A nanobody against a Maf-like protein from Burkholderiales

This site on a Maf-like protein from Burkholderiales poses a mixed chemical problem. A loop carrying a phenylalanine runs into a strand, beside a helix bearing polar side chains. A binder has to cover the greasy parts while finding hydrogen-bond partners for the polar groups it buries.

The target sequence: MAQQKAEVIAKSQPEAIIIGSDQVATLDGLQIGKPGNHEAALAQLQLMRGRDVAFHTALCVLDNRQQAAFPLQIRDVCTMVRFRDLSDVELEAYLRIEQPYDCAGSAKNEGLGIAIIESINSDDPTALTGLPLIALTSMLRNTGLSFFNL

The starting nanobody: QVQLVESGGGLVQAGGSLTLSCVASGRTSSIRAMGWFRQAPGKEREFVAAILLDSTSPNYADSVKGRFTISRDDAKNTVYLQMNSLKPEETAVYYCAANKSAPGFKDLLSIEYWGQGTQVTVSS

Folding the sequences together gives this model.
């Protein structure tokens, strides 16, 4: 998905650097998608509570400029999330407030989701939000972009 | 200081296969890109393939796409070039190259470290 998103934009943007990303959650190898509604979100949170869920954030940088030494870069950043073992009442309360039906794993860590998370383990603390900025910075440096105008 | 040592060159029949290796040693933690160039007798050194060491899609010269594959083994600080369906015109000295930064890797003047080269001869 991340590469496909970037390739669509590249068709209309010659001589640009295009960024694409996508995120998938897994629990014991099972993919955890976006719930779409309250009932599915509650079921996901009940399944994940007290457990470790792996969030994989894929990042693509497509350098569409002529003579790019590395026109395509792809990375995957894994974030391990431990969910609090909350009661059904607490999970219902969270969902009523945040309504995270478009988020994989029914949690939005940049919002109230930190209240249902017990720990996060990642090399890039920005990855869980959906765009791993440390990885992106490294990949953009590989294209020659100067962050300090030097 | 980084040293690059190539191996795996030799004589092969047209249509055959050969795997080149390049082992990096010294202060290798600063290397961002590695790759292969080649120089046929009487011709200028030309780009063959490159890879970023932080896991990305490799880049290839158009003349070798689909036949050559670059890969790496980070534990051994080694980059490989698998060459399949070799043609007589691919007879050349193959050089390993490495840079501390990725931009400009295809430009010969931008290459920071070169190996000594390994001869590949493709007979008809």
């Amino acid at each position: 998905m991340a590469q496909q998103k970037a390739e669509v934009i590249a068709k209309s943007q010659p001589e640009a650097i295009i960024i694409g990303s996508d995120q998938v959650a897994t629990l014991d190898g099972l993919q955890i998608g976006k719930p779409g509604n309250h009932e599915a979100a509650l079921a996901q949170l009940q399944l994940m509570r007290g457990r470790d869920v792996a969030f994989h954030t894929a990042l693509c940088v497509l350098d569409n400029r002529q003579q790019a030494a590395f026109p395509l870069q792809i990375r995957d950043v894994c974030t391990m999330v431990r969910f609090r073992d909350l009661s059904d009442v607490e999970l219902e309360a969270y969902l009523r407030i945040e309504q995270p039906y478009d988020c994989a794993g029914s949690a939005k860590n940049e919002g109230l989701g930190i209240a249902i998370i017990e720990s996060i383990n990642s090399d890039d603390p920005t990855a869980l939000t959906g765009l791993p900025l440390i990885a992106l910075t490294s990949m953009l440096r590989n294209t020659g972009l100067s962050f300090f105008n030097l | 200081q980084v040293q690059l040592v190539e191996s795996g060159g030799g004589l092969v029949q047209a249509g055959g296969s050969l795997t080149l290796s390049c082992v990096a040693s010294g202060r290798t933690s600063s290397i961002r890109a590695m790759g292969w160039f080649r120089q046929a007798p009487g011709k200028e050194r030309e780009f063959v393939a490159a890879i970023l060491l932080d896991s990305t899609s490799p880049n290839y010269a158009d003349s070798v796409k689909g036949r050559f594959t670059i890969s790496r083994d980070d534990a051994k600080n080694t980059v490989y070039l698998q060459m399949n369906s070799l043609k007589p015109e691919e007879t050349a000295v193959y050089y390993c190259a490495a840079n501390k930064s990725a931009p400009g890797f295809k430009d010969l003047l931008s290459i920071e470290y070169w190996g000594q080269g390994t001869q590949v001869t493709v007979s008809s």

Numbering runs sequentially along each chain, without an antibody scheme. All structures and binding effects here are computed, not measured.

At the start, the binder's A33, A50, L52, A102 and F105 gather around the target's F70. The binder's CDR2 also meets the target strand from L72 to R75, and both CDR2 and CDR3 reach the target's helical N142. Mutated positions below are always the binder's, and the residues they touch are the target's. The starting design is our first lead.

The first trial changes R to Y at position 32, S to V at 57 and K to R at 106. R32 grazes the target's N142, S57 rests on L72, and K106 lies against A69. When these mutations are modeled, the complex is greatly destabilized. No reliable pose emerges, so we cannot say which is responsible.

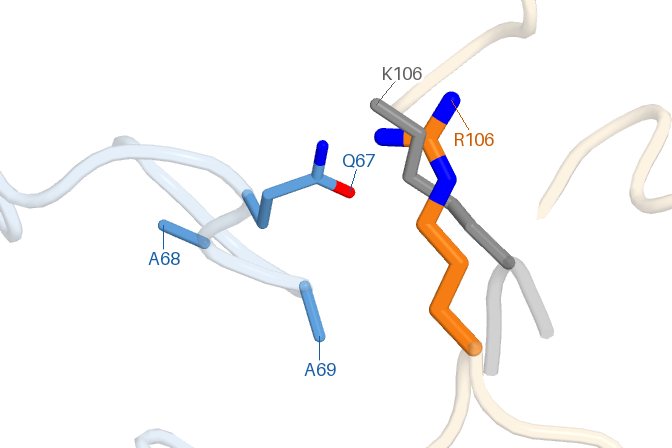
K to R at position 106 near target Q67, A68 and A69, with the old side chain gray, the new one orange and the target's residues blue. Throughout, dashed lines are the polar contacts of just the one model drawn; a bond that most other predictions lack is treated as absent in the text.

The second trial changes A to E at position 50, which sits against the target's F70, and P to S at 103, which contacts N142 and G144. Carrying these, the binder is predicted to bind far worse than the current lead. Its placement is uncertain, but burying a carboxylate against a phenyl ring would plausibly be costly.

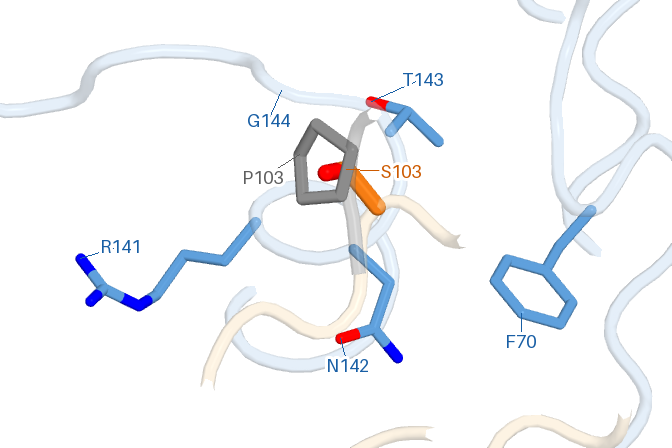
P to S at position 103 near target R141 through G144, with the variant laid onto the earlier design's pose.

Next come D to Y at position 54 and G to L at 104. D54 hydrogen-bonds to the target's N142, while G104 only brushes A69. With this pair, predicted affinity falls, and there is no dependable pose. Tyrosine may be too long to preserve the hydrogen bond, though the leucine could also contribute.

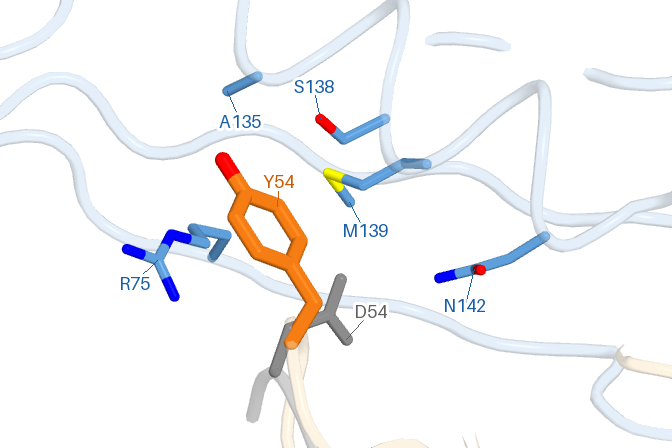
D to Y at position 54 near target R75, S138, M139 and N142.

The fourth trial combines R to I at position 32, A to F at 50 and D to N at 54. R32 skims the target's N142, D54 hydrogen-bonds to it, and A50 meets F70. For this variant, we'd expect binding to be much weaker than the current lead's. The pose is unresolved. Aspartate to asparagine preserves shape, so I suspect the new ring, which may claim the space that F70 occupies.

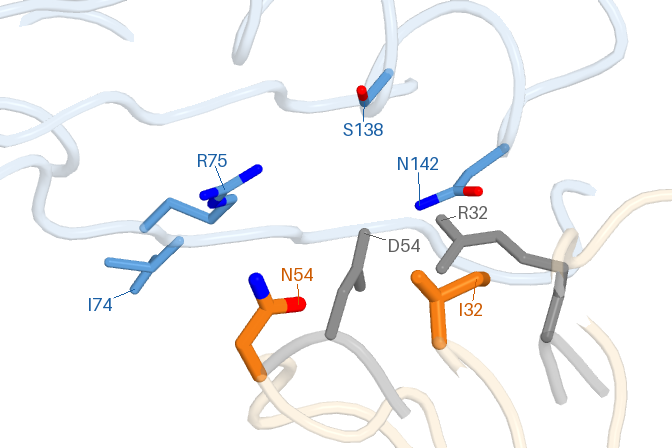
D to N at position 54 and R to I at 32, near target R75, S138 and N142.

Then we try S to G at position 57, P to G at 103 and K to G at 106, removing side chains that touch the target's L72, N142 and G144, and A69, respectively. Binding drops, per the model, and no convincing pose remains. Together, the glycines may cost packing and loosen the loops, but none can be blamed individually.

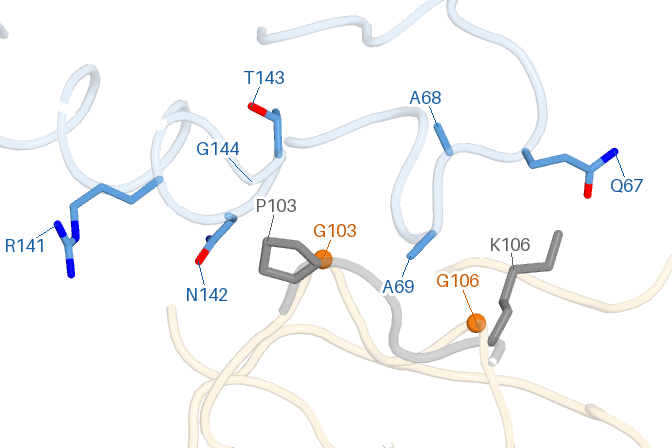
P to G at position 103 and K to G at 106, near target A69 and R141 through G144.

The sixth trial changes P to T at position 58, which has no steady target contact, and P to A at 103, which lies on the target's N142 and G144. In this variant, predicted recognition of the target is better, and it becomes the current lead. T58 grazes F70, and A103 makes a backbone-to-backbone hydrogen bond with N142. The binder's S57 moves from L72 to Q73, and its F105 comes off F70. Replacing proline frees a backbone NH and relaxes the loop, which may explain the gain, although either mutation could be responsible.

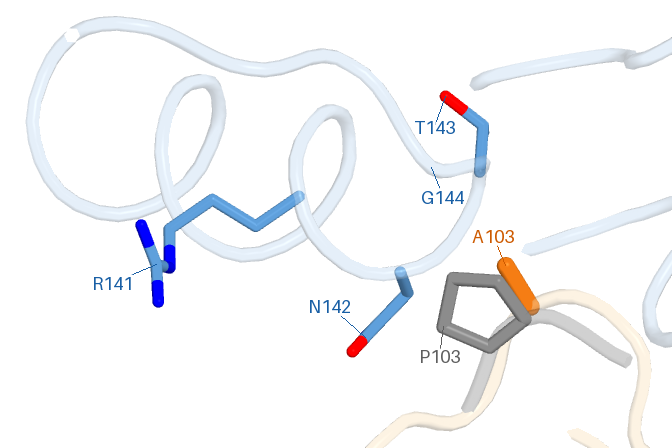
P to A at position 103 near target R141 through G144.

On that background come A to V at position 50, N to K at 59 and A to R at 102. Both alanines touch the target's F70, and A102 also meets N142. N59 hydrogen-bonds to the backbone of A69 and rests on A69 and P71. When these are modeled, the complex is strongly destabilized, with no trustworthy pose. Crowding around F70 and loss of the asparagine's hydrogen bond are both plausible causes.

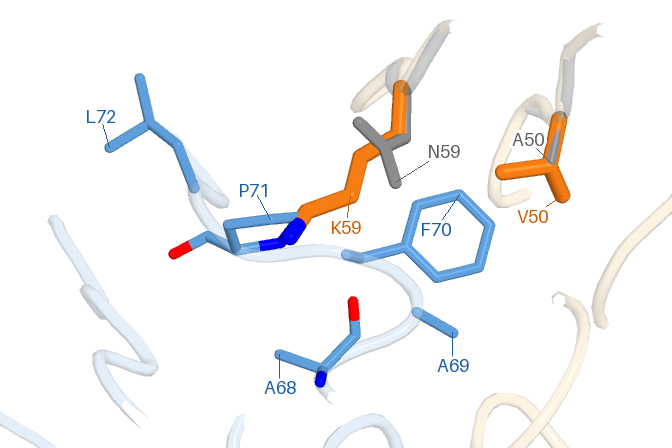
N to K at position 59 and A to V at 50, near target A69, F70 and P71, with the variant laid onto the earlier design's pose.

The eighth trial takes A to W at position 50, L to S at 52 and A to H at 103. A50 contacts the target's F70, L52 spans F70, Q73 and N142, and A103 bonds to N142 through the backbone. Carrying these, the binder is expected to bind far worse than the current lead. It finds no settled position. Tryptophan probably overfills its space, while serine would surrender leucine's broad nonpolar contact.

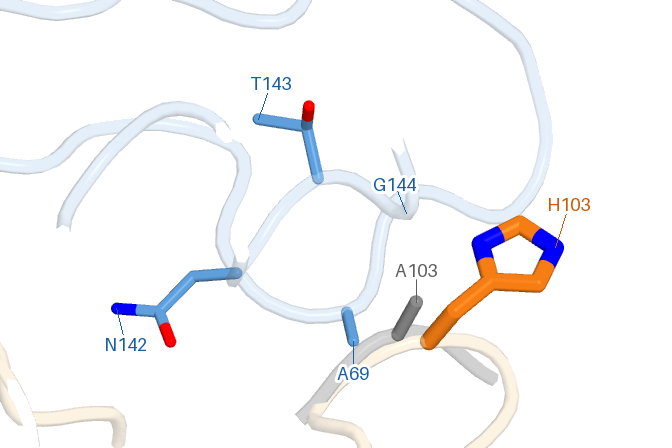
A to H at position 103 near target A69, N142, T143 and G144.

Now we change I to S at position 51 and S to F at 57. I51 is at the fringe of the target's F70, while S57 lies on Q73 and hydrogen-bonds to the backbone of I74. With these mutations, modeled affinity falls sharply, leaving no reliable pose. Phenylalanine may be too bulky beside the strand. I51 also typically faces a nanobody's core, so serine could unsettle CDR2.

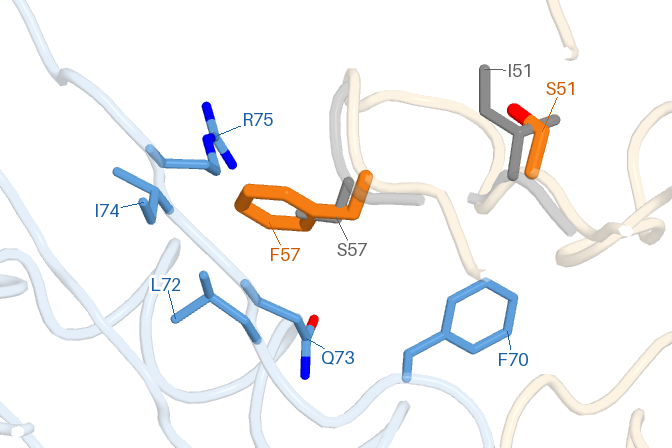
S to F at position 57 and I to S at 51, near target F70 and L72 through R75.

The tenth trial makes S to A at position 55, T to I at 56 and G to H at 104. S55 just reaches the target's R75, and the other two have no steady contact in the current lead. For this variant, we'd expect stronger binding, and all three mutations are carried forward. A55 now rests on R75, while I56 lies against I74 and hydrogen-bonds to it backbone to backbone. The binder's S57 gains contact with F70 and a hydrogen bond to the L72 backbone. H104 makes no lasting contact. The likely benefit is a closer fit along the strand, with nonpolar side chains meeting isoleucine and, presumably, the arginine's aliphatic stem.

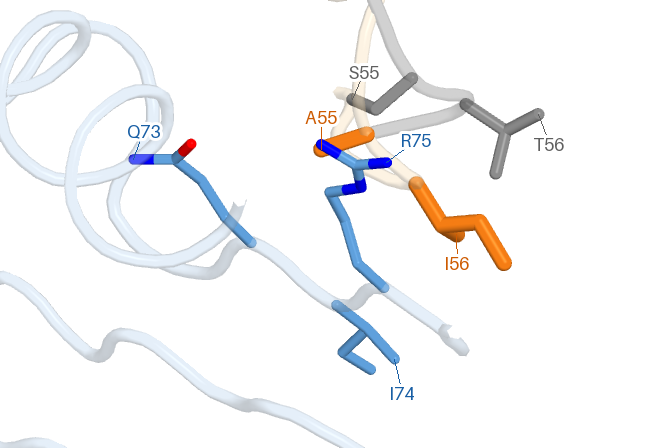
S to A at position 55 and T to I at 56, near target Q73, I74 and R75.

We next try D to L at position 54, N to I at 59 and A to Q at 103. D54 hydrogen-bonds to the target's N142. N59 bonds to the A69 backbone and touches P71, and A103 now only skims A69 and N142 through G144. Binding drops steeply, per the model. There is no clear pose, but neither leucine nor isoleucine has a side chain able to replace those hydrogen bonds.

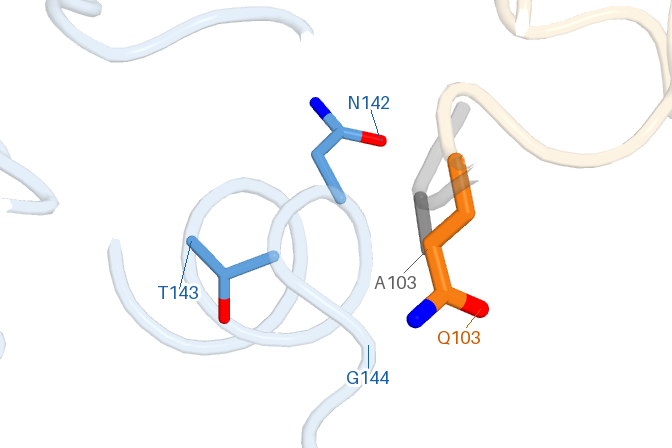
A to Q at position 103 near target N142, T143 and G144.

The twelfth trial changes A to S at position 55, I to P at 56 and A to P at 103. A55 rests on the target's R75, I56 packs and pairs backbones with I74, and A103 lightly touches A69 and the helix end. In this variant, predicted recognition is much poorer. S55 still meets R75, and P103 settles against N142, T143 and G144, but P56 barely reaches I74 and the backbone bond is gone. The binder's S57 leaves F70, and its R32 approaches the like-charged R141. Proline has no NH to donate and restricts the backbone, so disrupted strand pairing is a likely contributor.

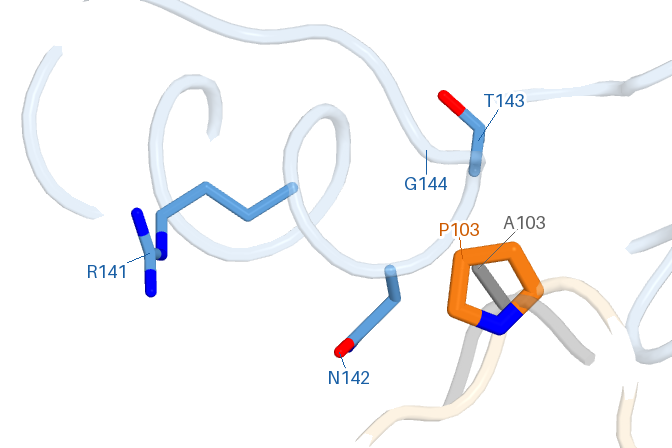
A to P at position 103 near target R141 through G144.

Next are L to F at position 52, A to Y at 55 and K to D at 106. L52 covers the target's F70, Q73 and N142, A55 meets R75, and K106 meets A69. When this set is modeled, the complex is severely destabilized. Without a credible pose, we cannot separate the added aromatic bulk from the charge reversal.

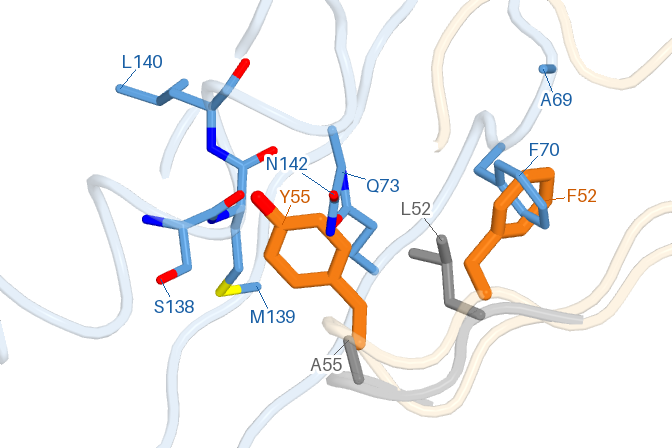
L to F at position 52 and A to Y at 55, near target F70, Q73, M139 and N142, with the variant laid onto the earlier design's pose.

The fourteenth trial changes A to V at position 102, which lies against the target's F70 and N142, and A to S at 103, which brushes A69 and the helix end. Carrying these, the binder is predicted to bind far worse than the current lead. V102 keeps the same partners and S103 rests on T143, so the contacts do not explain the loss.

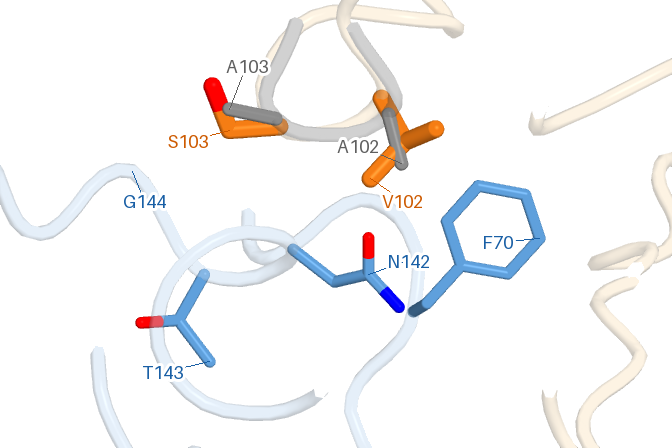
A to V at position 102 and A to S at 103, near target F70, N142, T143 and G144.

Then come I to L at position 31, D to N at 54 and S to G at 57. I31 has no steady contact, D54 hydrogen-bonds to the target's N142, and S57 touches F70 and Q73 and bonds to the L72 backbone. With these, predicted affinity rises, and the variant becomes the current lead. L31 stays clear of the target, N54 keeps the hydrogen bond, and G57 only grazes F70 and L72. These contacts offer no obvious explanation, though a neutral amide may be easier to bury than a carboxylate. The mutations at 54 and 57 each appeared in an earlier losing trial, so their companions or the background evidently matter.

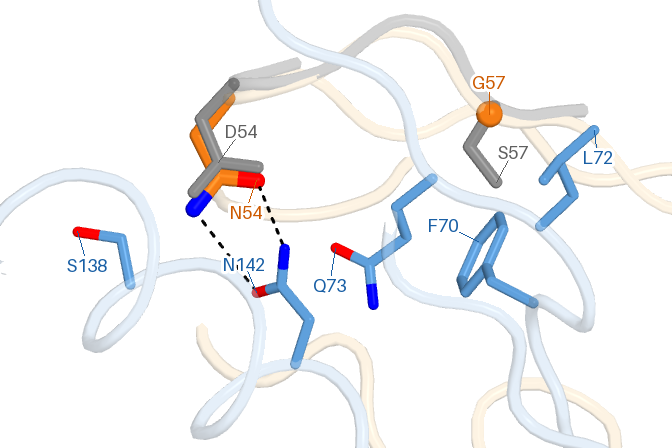
D to N at position 54 and S to G at 57, near target F70, L72, Q73 and N142.

The sixteenth trial makes L to I at position 52, N to Y at 59 and A to V at 102. L52 and A102 both touch the target's F70 and N142, with L52 also on Q73. N59 bonds to the A69 backbone and lies against A69 and P71. For this variant, we'd expect much weaker binding than the current lead's. No firm pose results. Branching near the backbone may fit poorly around F70, and tyrosine is unlikely to reproduce asparagine's short reach.

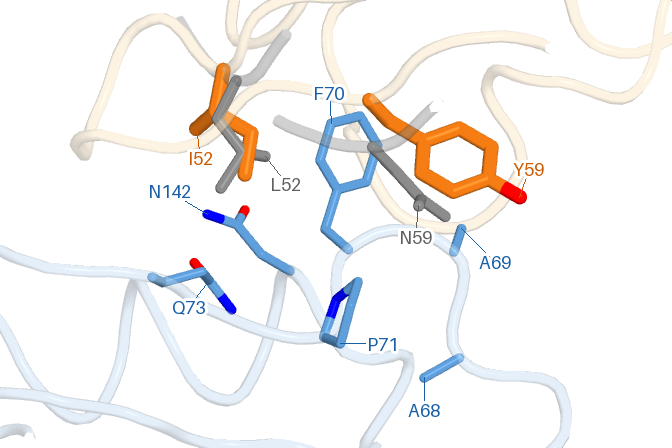
N to Y at position 59 and L to I at 52, near target A69, F70, P71 and N142.

We also try N to V at position 54, I to P at 56 and K to R at 106. N54 hydrogen-bonds to the target's N142, I56 packs and pairs with I74, and K106 lies on A69. Binding drops heavily, per the model, with no dependable pose. Valine cannot make the side-chain hydrogen bond, and proline probably disrupts the strand pairing again.

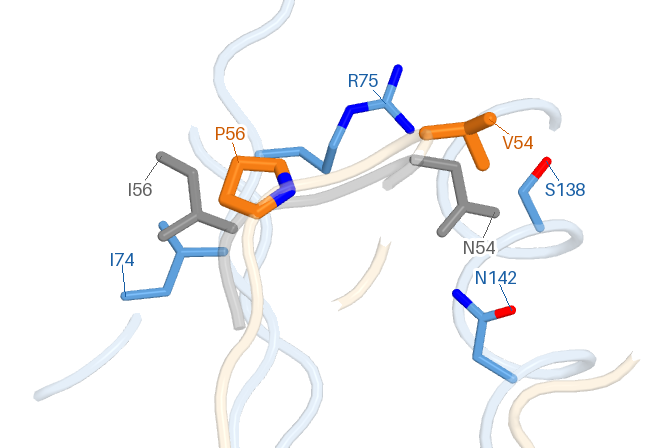
I to P at position 56 and N to V at 54, near target I74, R75, S138 and N142.

The best design overall comes from the fifteenth trial, and carries L31, N54, A55, I56, G57, T58, A103 and H104 as its mutations. It is predicted to bind far better than the start, with moderate confidence in the interface.

The final sequence: QVQLVESGGGLVQAGGSLTLSCVASGRTSSLRAMGWFRQAPGKEREFVAAILLNAIGTNYADSVKGRFTISRDDAKNTVYLQMNSLKPEETAVYYCAANKSAAHFKDLLSIEYWGQGTQVTVSS

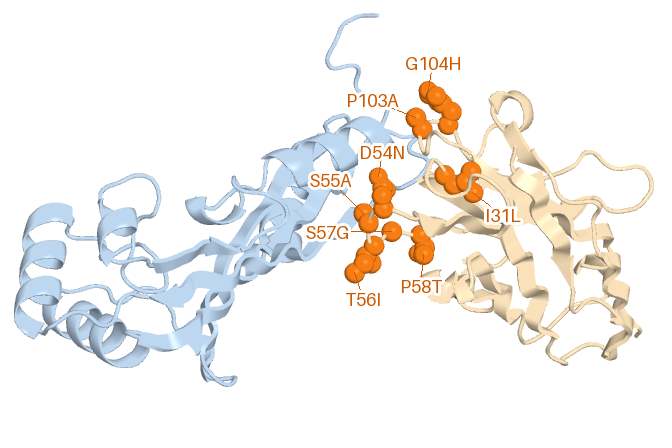
The whole final complex, with the target pale blue, the binder pale orange and side chains that differ from the start shown as orange spheres.

For this target, the predictions favor a close nonpolar fit around its F70, supplied by the binder's small A33, A50 and A102 and by leucine at 52. They favor short polar side chains at the margins: asparagine or aspartate at 54 for the target's N142, and asparagine at 59 for its A69 backbone. Along the strand, they favor alanine at 55 against the target's R75 and isoleucine at 56 pairing with its I74, with glycine or serine at 57. In CDR3, they favor alanine at 103, whose backbone bonds to the target's N142 in the final model, and keeping K106 against its A69.

The predictions argue against larger residues at binder positions 50 and 102, replacing L52, proline at 56, and hydrophobic or long side chains at 54 and 59. Every trial changes several residues at once, so these preferences are inferences from combinations.